Tuning a minibinder against a CheY-like receiver domain

The starting design is a 64-residue minibinder that lays its first helix against a helix of its target, a bacterial CheY-like response regulator receiver domain. All structures and changes in binding described here are computed from predicted interfaces, not measured.

Target sequence: MRILLVDDEVELVSAMAERLNMRGVNADYVTCGKSAVEKARECHYDVMVVDLRMPGMDGIEVMKLVKEISPDTGFVFLTGYGSEEQKSASEAAGANCYLMKPVKISLLMEKIDAAAQAACTLSE

Starting design: SRLRRRAQRAEARLLAREARRRGLYSREEVEELVREYFERQEIGPEEFDFDEVVELAYERVRAQ

Structure prediction before any mutation:
Amino acid sequence: MRILLVDDEVELVSAMAERLNMRGVNADYVTCGKSAVEKARECHYDVMVVDLRMPGMDGIEVMKLVKEISPDTGFVFLTGYGSEEQKSASEAAGANCYLMKPVKISLLMEKIDAAAQAACTLSE
Amino acid sequence: SRLRRRAQRAEARLLAREARRRGLYSREEVEELVREYFERQEIGPEEFDFDEVVELAYERVRAQ
């Protein structure tokens, strides 16, 4: 399984990537939405874990653009709020699931696995 | 393991940055920050060594 983490906080996203790699998950990271879209053109990711709020291109826009390139990629969104507004926006945009920050690694791995399986089922 | 040590260094960088942002410079203050973080992240001794992460984070705070 190959995943891409997308978050503009480099210390946070790099630490998350290292913890996932310790657990045998092949995790890359980028720090902006434009780079995430470019990565999707370069190789296939089974799941992208994307921060909803980023300067410039936000997480929902990243998902829309990536789905045009790779319809089979699953998505997990990270949010800083437990608000119904952010949850509703991510669900309306077709997100497979979302997590509230601060993110626990065990729950993140569960959501990544679920997002990967949902994408695989859809592509059948 | 090498992956564990690399991951601990990444956590230490994150925690040192947070410590400086909060104005925490003593060893005791950094230790309390790391303890709070480990609790919130549910990090146990099987994943990271608490004392090693505290030492690494504190060394970075002091080096600045």

Along that first helix, binder Leu3, Arg4 and Ala7 gather around target Met22, while binder Arg6 and Arg17 form salt bridges with target Glu18 and Glu11. The second helix and the loop after it reach target Arg19, Arg23, Val103 and Lys104. Each variant is made from the running best, initially this design, and compared with it.

Binder Glu47, in the loop, forms salt bridges with target Arg19 and Arg23. Is Glu47Trp predicted to be a better binder, a worse one, or equivalent? Worse, so it is dropped. Tryptophan rests against target Met22 and Arg23, but that packing apparently does not repay the lost charge pairing.

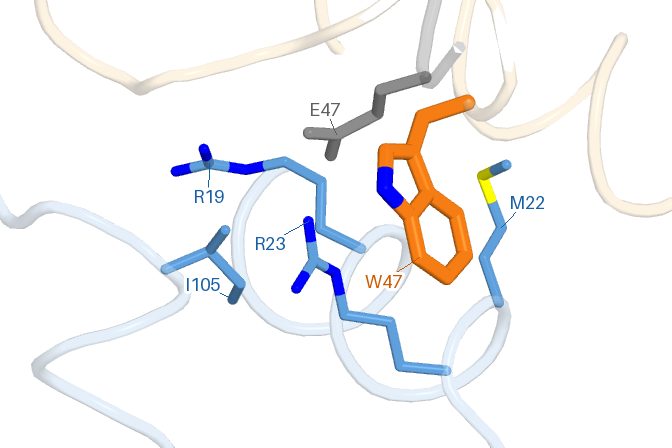
Glu47Trp, with the old side chain gray, the new one orange, and target Arg19, Met22, Arg23 and Ile105 blue. Only one of the repeated predictions is pictured each time, with dashes for its possible hydrogen bonds; some don't hold up in repeat predictions, and the text doesn't count them.

Binder Leu14, in the first helix, lies against target Glu11 and Leu12, and binder Glu42 in the loop pairs with target Lys104. Tighter or looser predicted binding after Leu14Ile/Glu42Arg? Far looser, and neither mutation is kept. No reliable pose emerges. Arginine may repel the lysine, and isoleucine may suit the helix less well, but their effects cannot be separated.

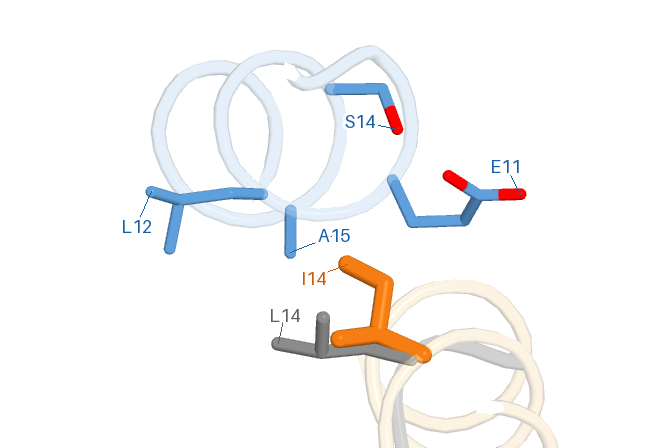
Leu14Ile, overlaid on the earlier pose, with target Glu11, Leu12 and Ala15.

Binder Glu11, in the first helix, grazes target Ala15 and Arg19, while binder Arg40, in the second, brushes target Lys104. Does Glu11Leu/Arg40Ile show enhanced predicted affinity over the running best? No, greatly diminished, so the starting design stays. The variant cannot be placed with confidence, leaving no contacts to explain why.

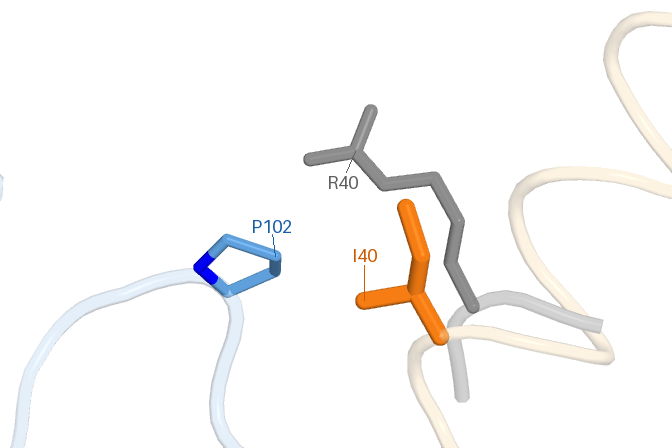
Arg40Ile beside target Pro102.

Binder Arg6 pairs with target Glu18, and binder Glu47 with target Arg19 and Arg23. Is Arg6Leu/Glu47Tyr expected to bind more tightly or more loosely than the running best? Much more loosely, and it is discarded. Its placement is uncertain, plausibly because it gives up salt bridges in two parts of the interface.

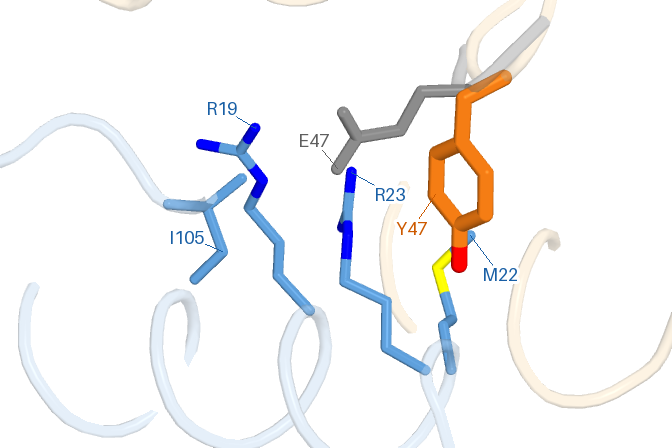
Glu47Tyr, overlaid on the earlier pose, with target Arg19, Met22 and Arg23.

Binder Leu14 contacts target Glu11 and Leu12. Does Leu14Asp make a better, worse or equivalent binder in the prediction? A far worse one, so leucine stays. There is no dependable pose. Aspartate probably removes hydrophobic packing while bringing negative charge close to a target glutamate.

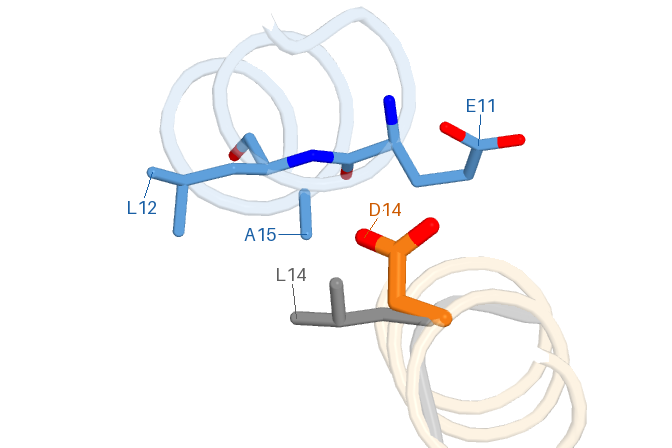
Leu14Asp, overlaid on the earlier pose, with target Glu11, Leu12 and Ala15.

In the binder's second helix, Tyr37 has no consistent target contact and Arg40 only skims target Lys104. Is modelled binding tighter or looser after Tyr37Asp/Arg40Met? Tighter, and this becomes the running best. Asp37 forms a salt bridge with target Arg19, and Met40 lies along target Pro102, Val103 and Lys104. Both the added charge pair and an uncharged chain beside the lysine could help, though neither is tested alone.

The surrounding contacts shift too. Binder Glu11 now pairs with target Arg19, which binder Ile43 and Glu47 release. Binder Arg17 gains a salt bridge to target Glu9, and binder Leu14 takes over from Ala10 against target Ala15.

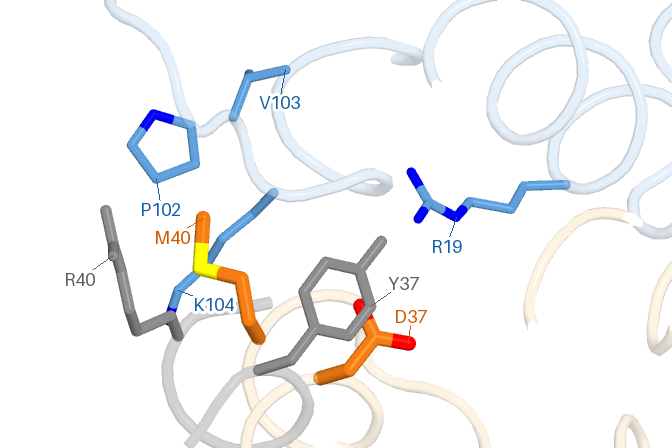
Tyr37Asp/Arg40Met with target Arg19, Pro102, Val103 and Lys104.

With binder Glu11 paired to target Arg19 and binder Met40 against target Pro102 through Lys104, does Glu11Ala/Met40Glu enhance computed affinity? No, it falls sharply, and the pair is rejected. Both new side chains make only glancing contact, and binder Asp37 loses its bridge to target Arg19. Poorer packing and weaker engagement of that arginine may both contribute, even though binder Glu47 returns to it.

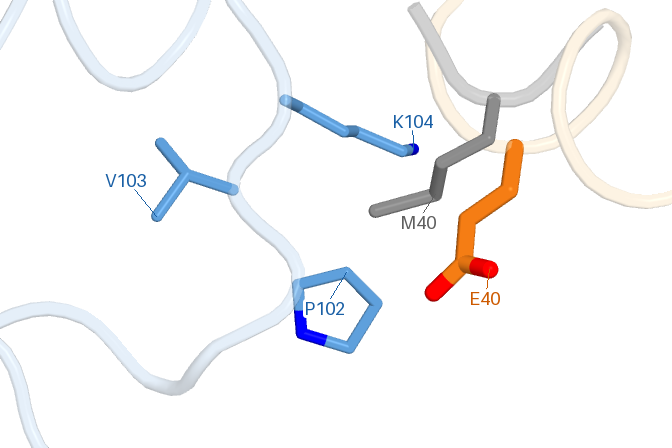
Met40Glu with target Pro102, Val103 and Lys104.

Binder Ala7 nestles against target Glu18 and Met22. Should we expect Ala7Pro to bind more tightly or more loosely? Far more loosely, by the prediction, so alanine remains. Proline keeps only the Met22 contact, and binder Leu3 slips off that methionine. Lacking a backbone amide hydrogen, proline probably distorts the first helix.

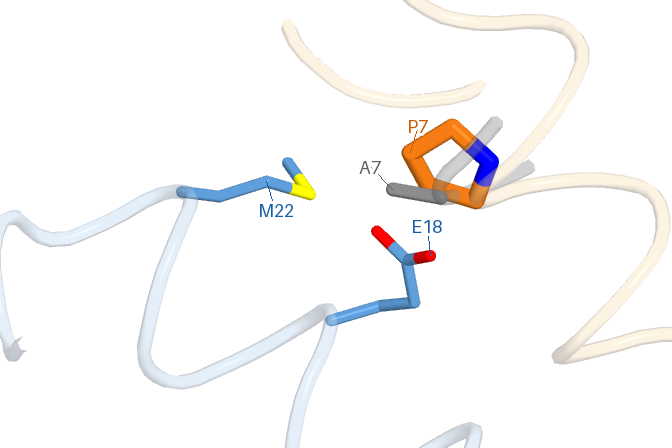
Ala7Pro with target Glu18 and Met22.

Binder Glu11 still forms its salt bridge with target Arg19. Is Glu11Ser modelled as a better, worse or equivalent binder? Better, and it joins Asp37 and Met40 in the running best. Serine hydrogen-bonds to the same arginine. Binder Ala10 regains target Ala15, binder Gln41 bonds to the backbone of target Ile105, and binder Glu42 pairs with target Lys104. Some contacts go, including binder Met40 against that lysine, but the smaller side chain may let the surfaces settle together better.

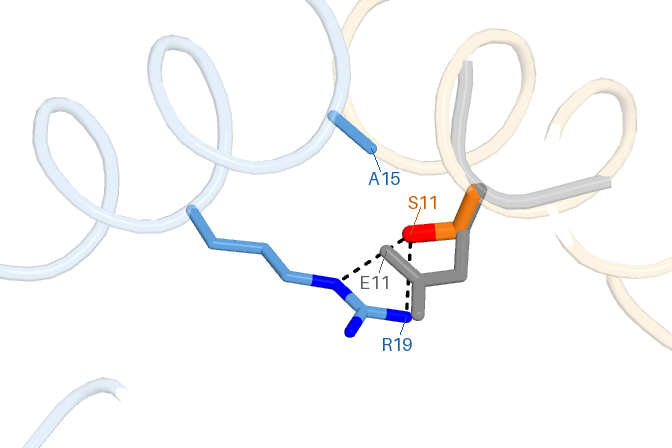
Glu11Ser with target Ala15 and Arg19.

Binder Arg4 leans on target Met22, while binder Ile43 in the loop lightly touches target Arg19 and Arg23. Tighter or looser predicted binding after Arg4His/Ile43Ala? Much looser, so neither is carried forward. Histidine still meets Met22 and alanine grazes Arg23, but binder Leu3 loses target Asn21 and Met22. Binder Met40 gains contacts around target Val103 as binder Gln41 loses its hydrogen bond there, suggesting an unfavorable shift in seating.

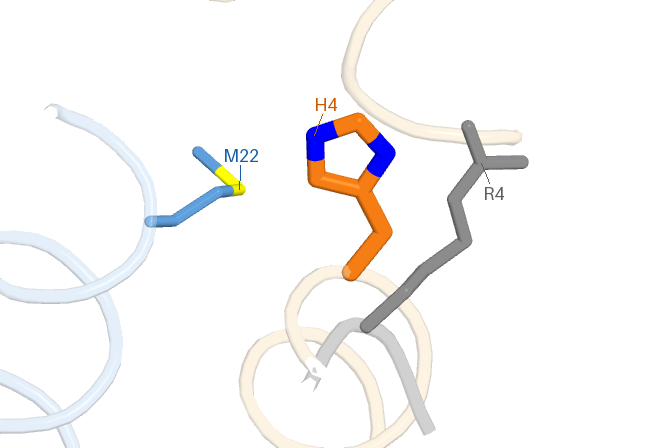
Arg4His with target Met22.

The same binder residues, Arg4 on target Met22 and Ile43 near the target arginines, change in Arg4Asn/Ile43Leu. Is predicted affinity enhanced? No, greatly diminished, and the running best stands. No trustworthy pose results. Asparagine may be too short to cover the methionine as arginine does, although the loop mutation could also be responsible.

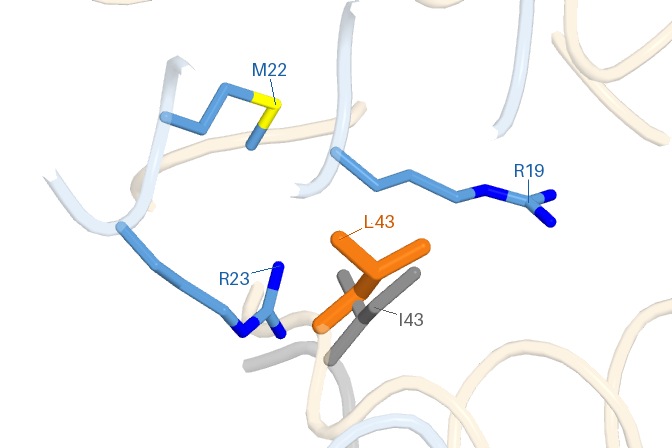
Ile43Leu with target Arg19, Met22 and Arg23.

Binder Leu14 now sits against target Glu11, Leu12 and Ala15. Is Leu14Glu computed to bind more tightly or more loosely? Far more loosely, and it is set aside. As with aspartate, the pose is unresolved, suggesting that extra length does not make an acid acceptable on this partly hydrophobic, partly acidic patch.

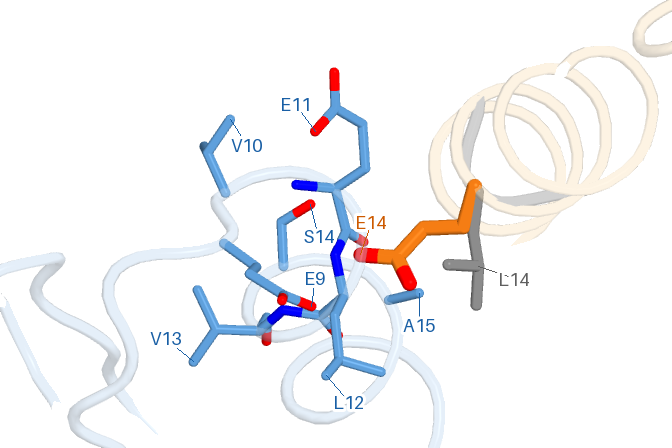
Leu14Glu, overlaid on the earlier pose, with target Glu9 through Ala15.

In the first helix, binder Leu15 brushes target Arg19, and binder Arg17 bridges target Glu9 and Glu11. Is Leu15Met/Arg17His a better, worse or equivalent predicted binder? About equivalent, so the running best is unchanged. Methionine finds no stable contact, and histidine rests on target Glu11 without either salt bridge. Those bridges may therefore be dispensable.

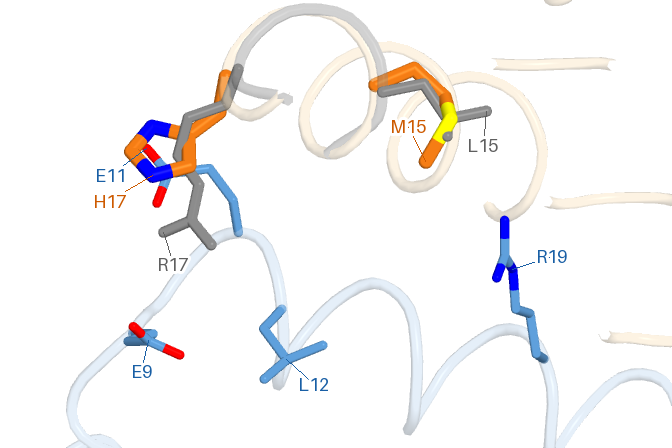
Leu15Met/Arg17His with target Glu9, Glu11, Leu12 and Arg19.

Binder Glu42 pairs with target Lys104. Tighter or looser modelled binding after Glu42Asp? Neither, really, and glutamate is retained. Aspartate makes the same salt bridge, probably because the loop and the flexible lysine accommodate a shorter acid.

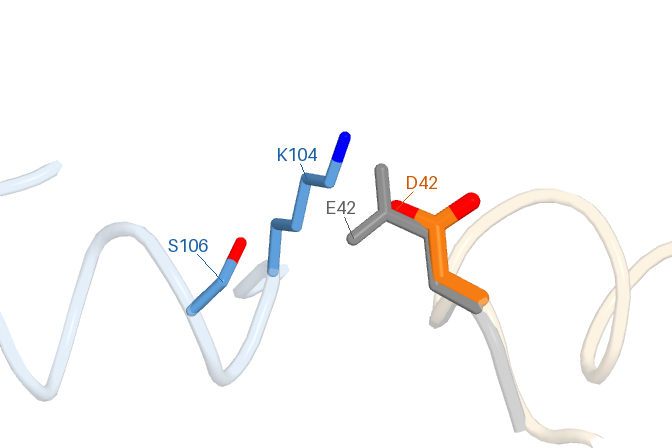
Glu42Asp with target Lys104 and Ser106.

Binder Leu15 hardly reaches target Arg19, whereas binder Arg17 engages target Glu9 and Glu11. Does Leu15Asp/Arg17Lys show enhanced computed affinity? No, it is much diminished, and both mutations are dropped. There is no reliable pose to inspect. Since lysine keeps the positive charge, one suspicion is that aspartate destabilizes the binder's helix, but no variant isolates it.

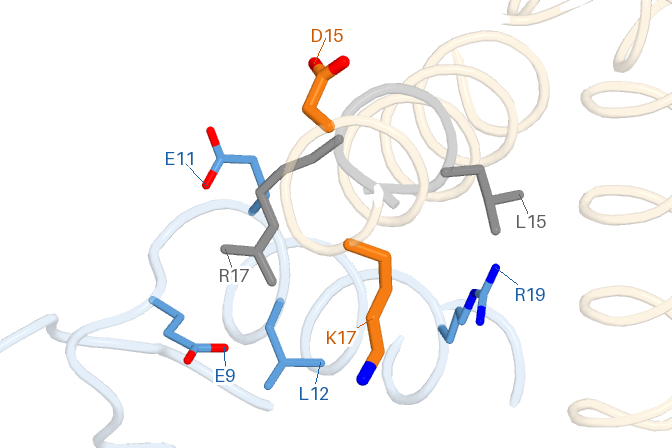
Leu15Asp/Arg17Lys, overlaid on the earlier pose, with target Glu9, Glu11, Leu12 and Arg19.

Binder Leu14 covers target Glu11, Leu12 and Ala15. Is Leu14Ala predicted to bind more tightly or more loosely? Much more loosely, so leucine is kept. Alanine reaches only target Glu11. Because it adds no charge and suits helices, the likely cause is lost hydrophobic packing.

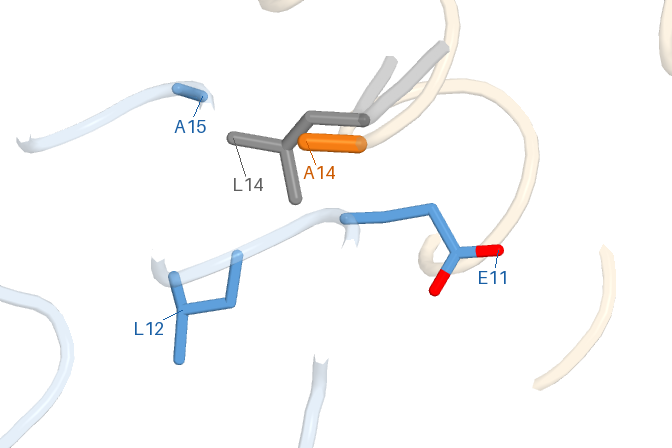
Leu14Ala with target Glu11, Leu12 and Ala15.

Binder Leu3 touches target Asn21 and Met22, and binder Ala7 touches target Glu18 and Met22. Is Leu3Ile/Ala7Ser expected to be a better, worse or equivalent binder? Far worse, and it is not adopted. Each new residue retains only Met22, which binder Arg4 now loses. This cluster seems sensitive to shape or polarity, though either mutation could be the cause.

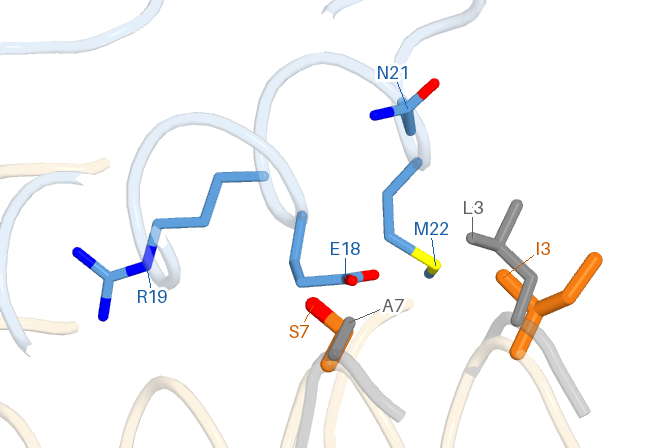
Leu3Ile/Ala7Ser with target Glu18, Arg19, Asn21 and Met22.

The best design overall carries Glu11Ser/Tyr37Asp/Arg40Met. It is predicted to bind far better than the start, with a confidently modelled interface.

Final design: SRLRRRAQRASARLLAREARRRGLYSREEVEELVREDFEMQEIGPEEFDFDEVVELAYERVRAQ

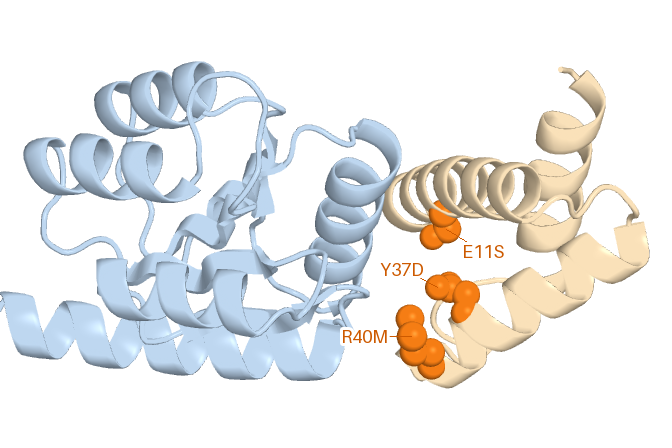
The final complex, with the target pale blue, the binder pale orange and the side chains that differ from the start as orange spheres.

What does this target want from a binder? The predictions favor close packing at two places along its helix. One is leucine at binder position 14, against target Glu11, Leu12 and Ala15. The other surrounds target Met22 with binder Leu3, the long chain of Arg4, the small Ala7 and the loop's Phe48, which is never varied.

They also favor polar partners for the target's basic residues: binder Ser11 and Asp37 for target Arg19, binder Glu47 for target Arg23, and either acid at binder position 42 for target Lys104. Binder Arg6 pairs with target Glu18, and binder Gln41 hydrogen-bonds to the backbone of target Val103 and Ile105. Binder Met40 arrives together with Asp37 and is not a main contact in the final interface, so its own value is uncertain.

The predictions argue against an acid or alanine at binder position 14, proline at 7 and tryptophan at 47. Less directly, because those mutations come in pairs, they also discourage reshaping the cluster around target Met22.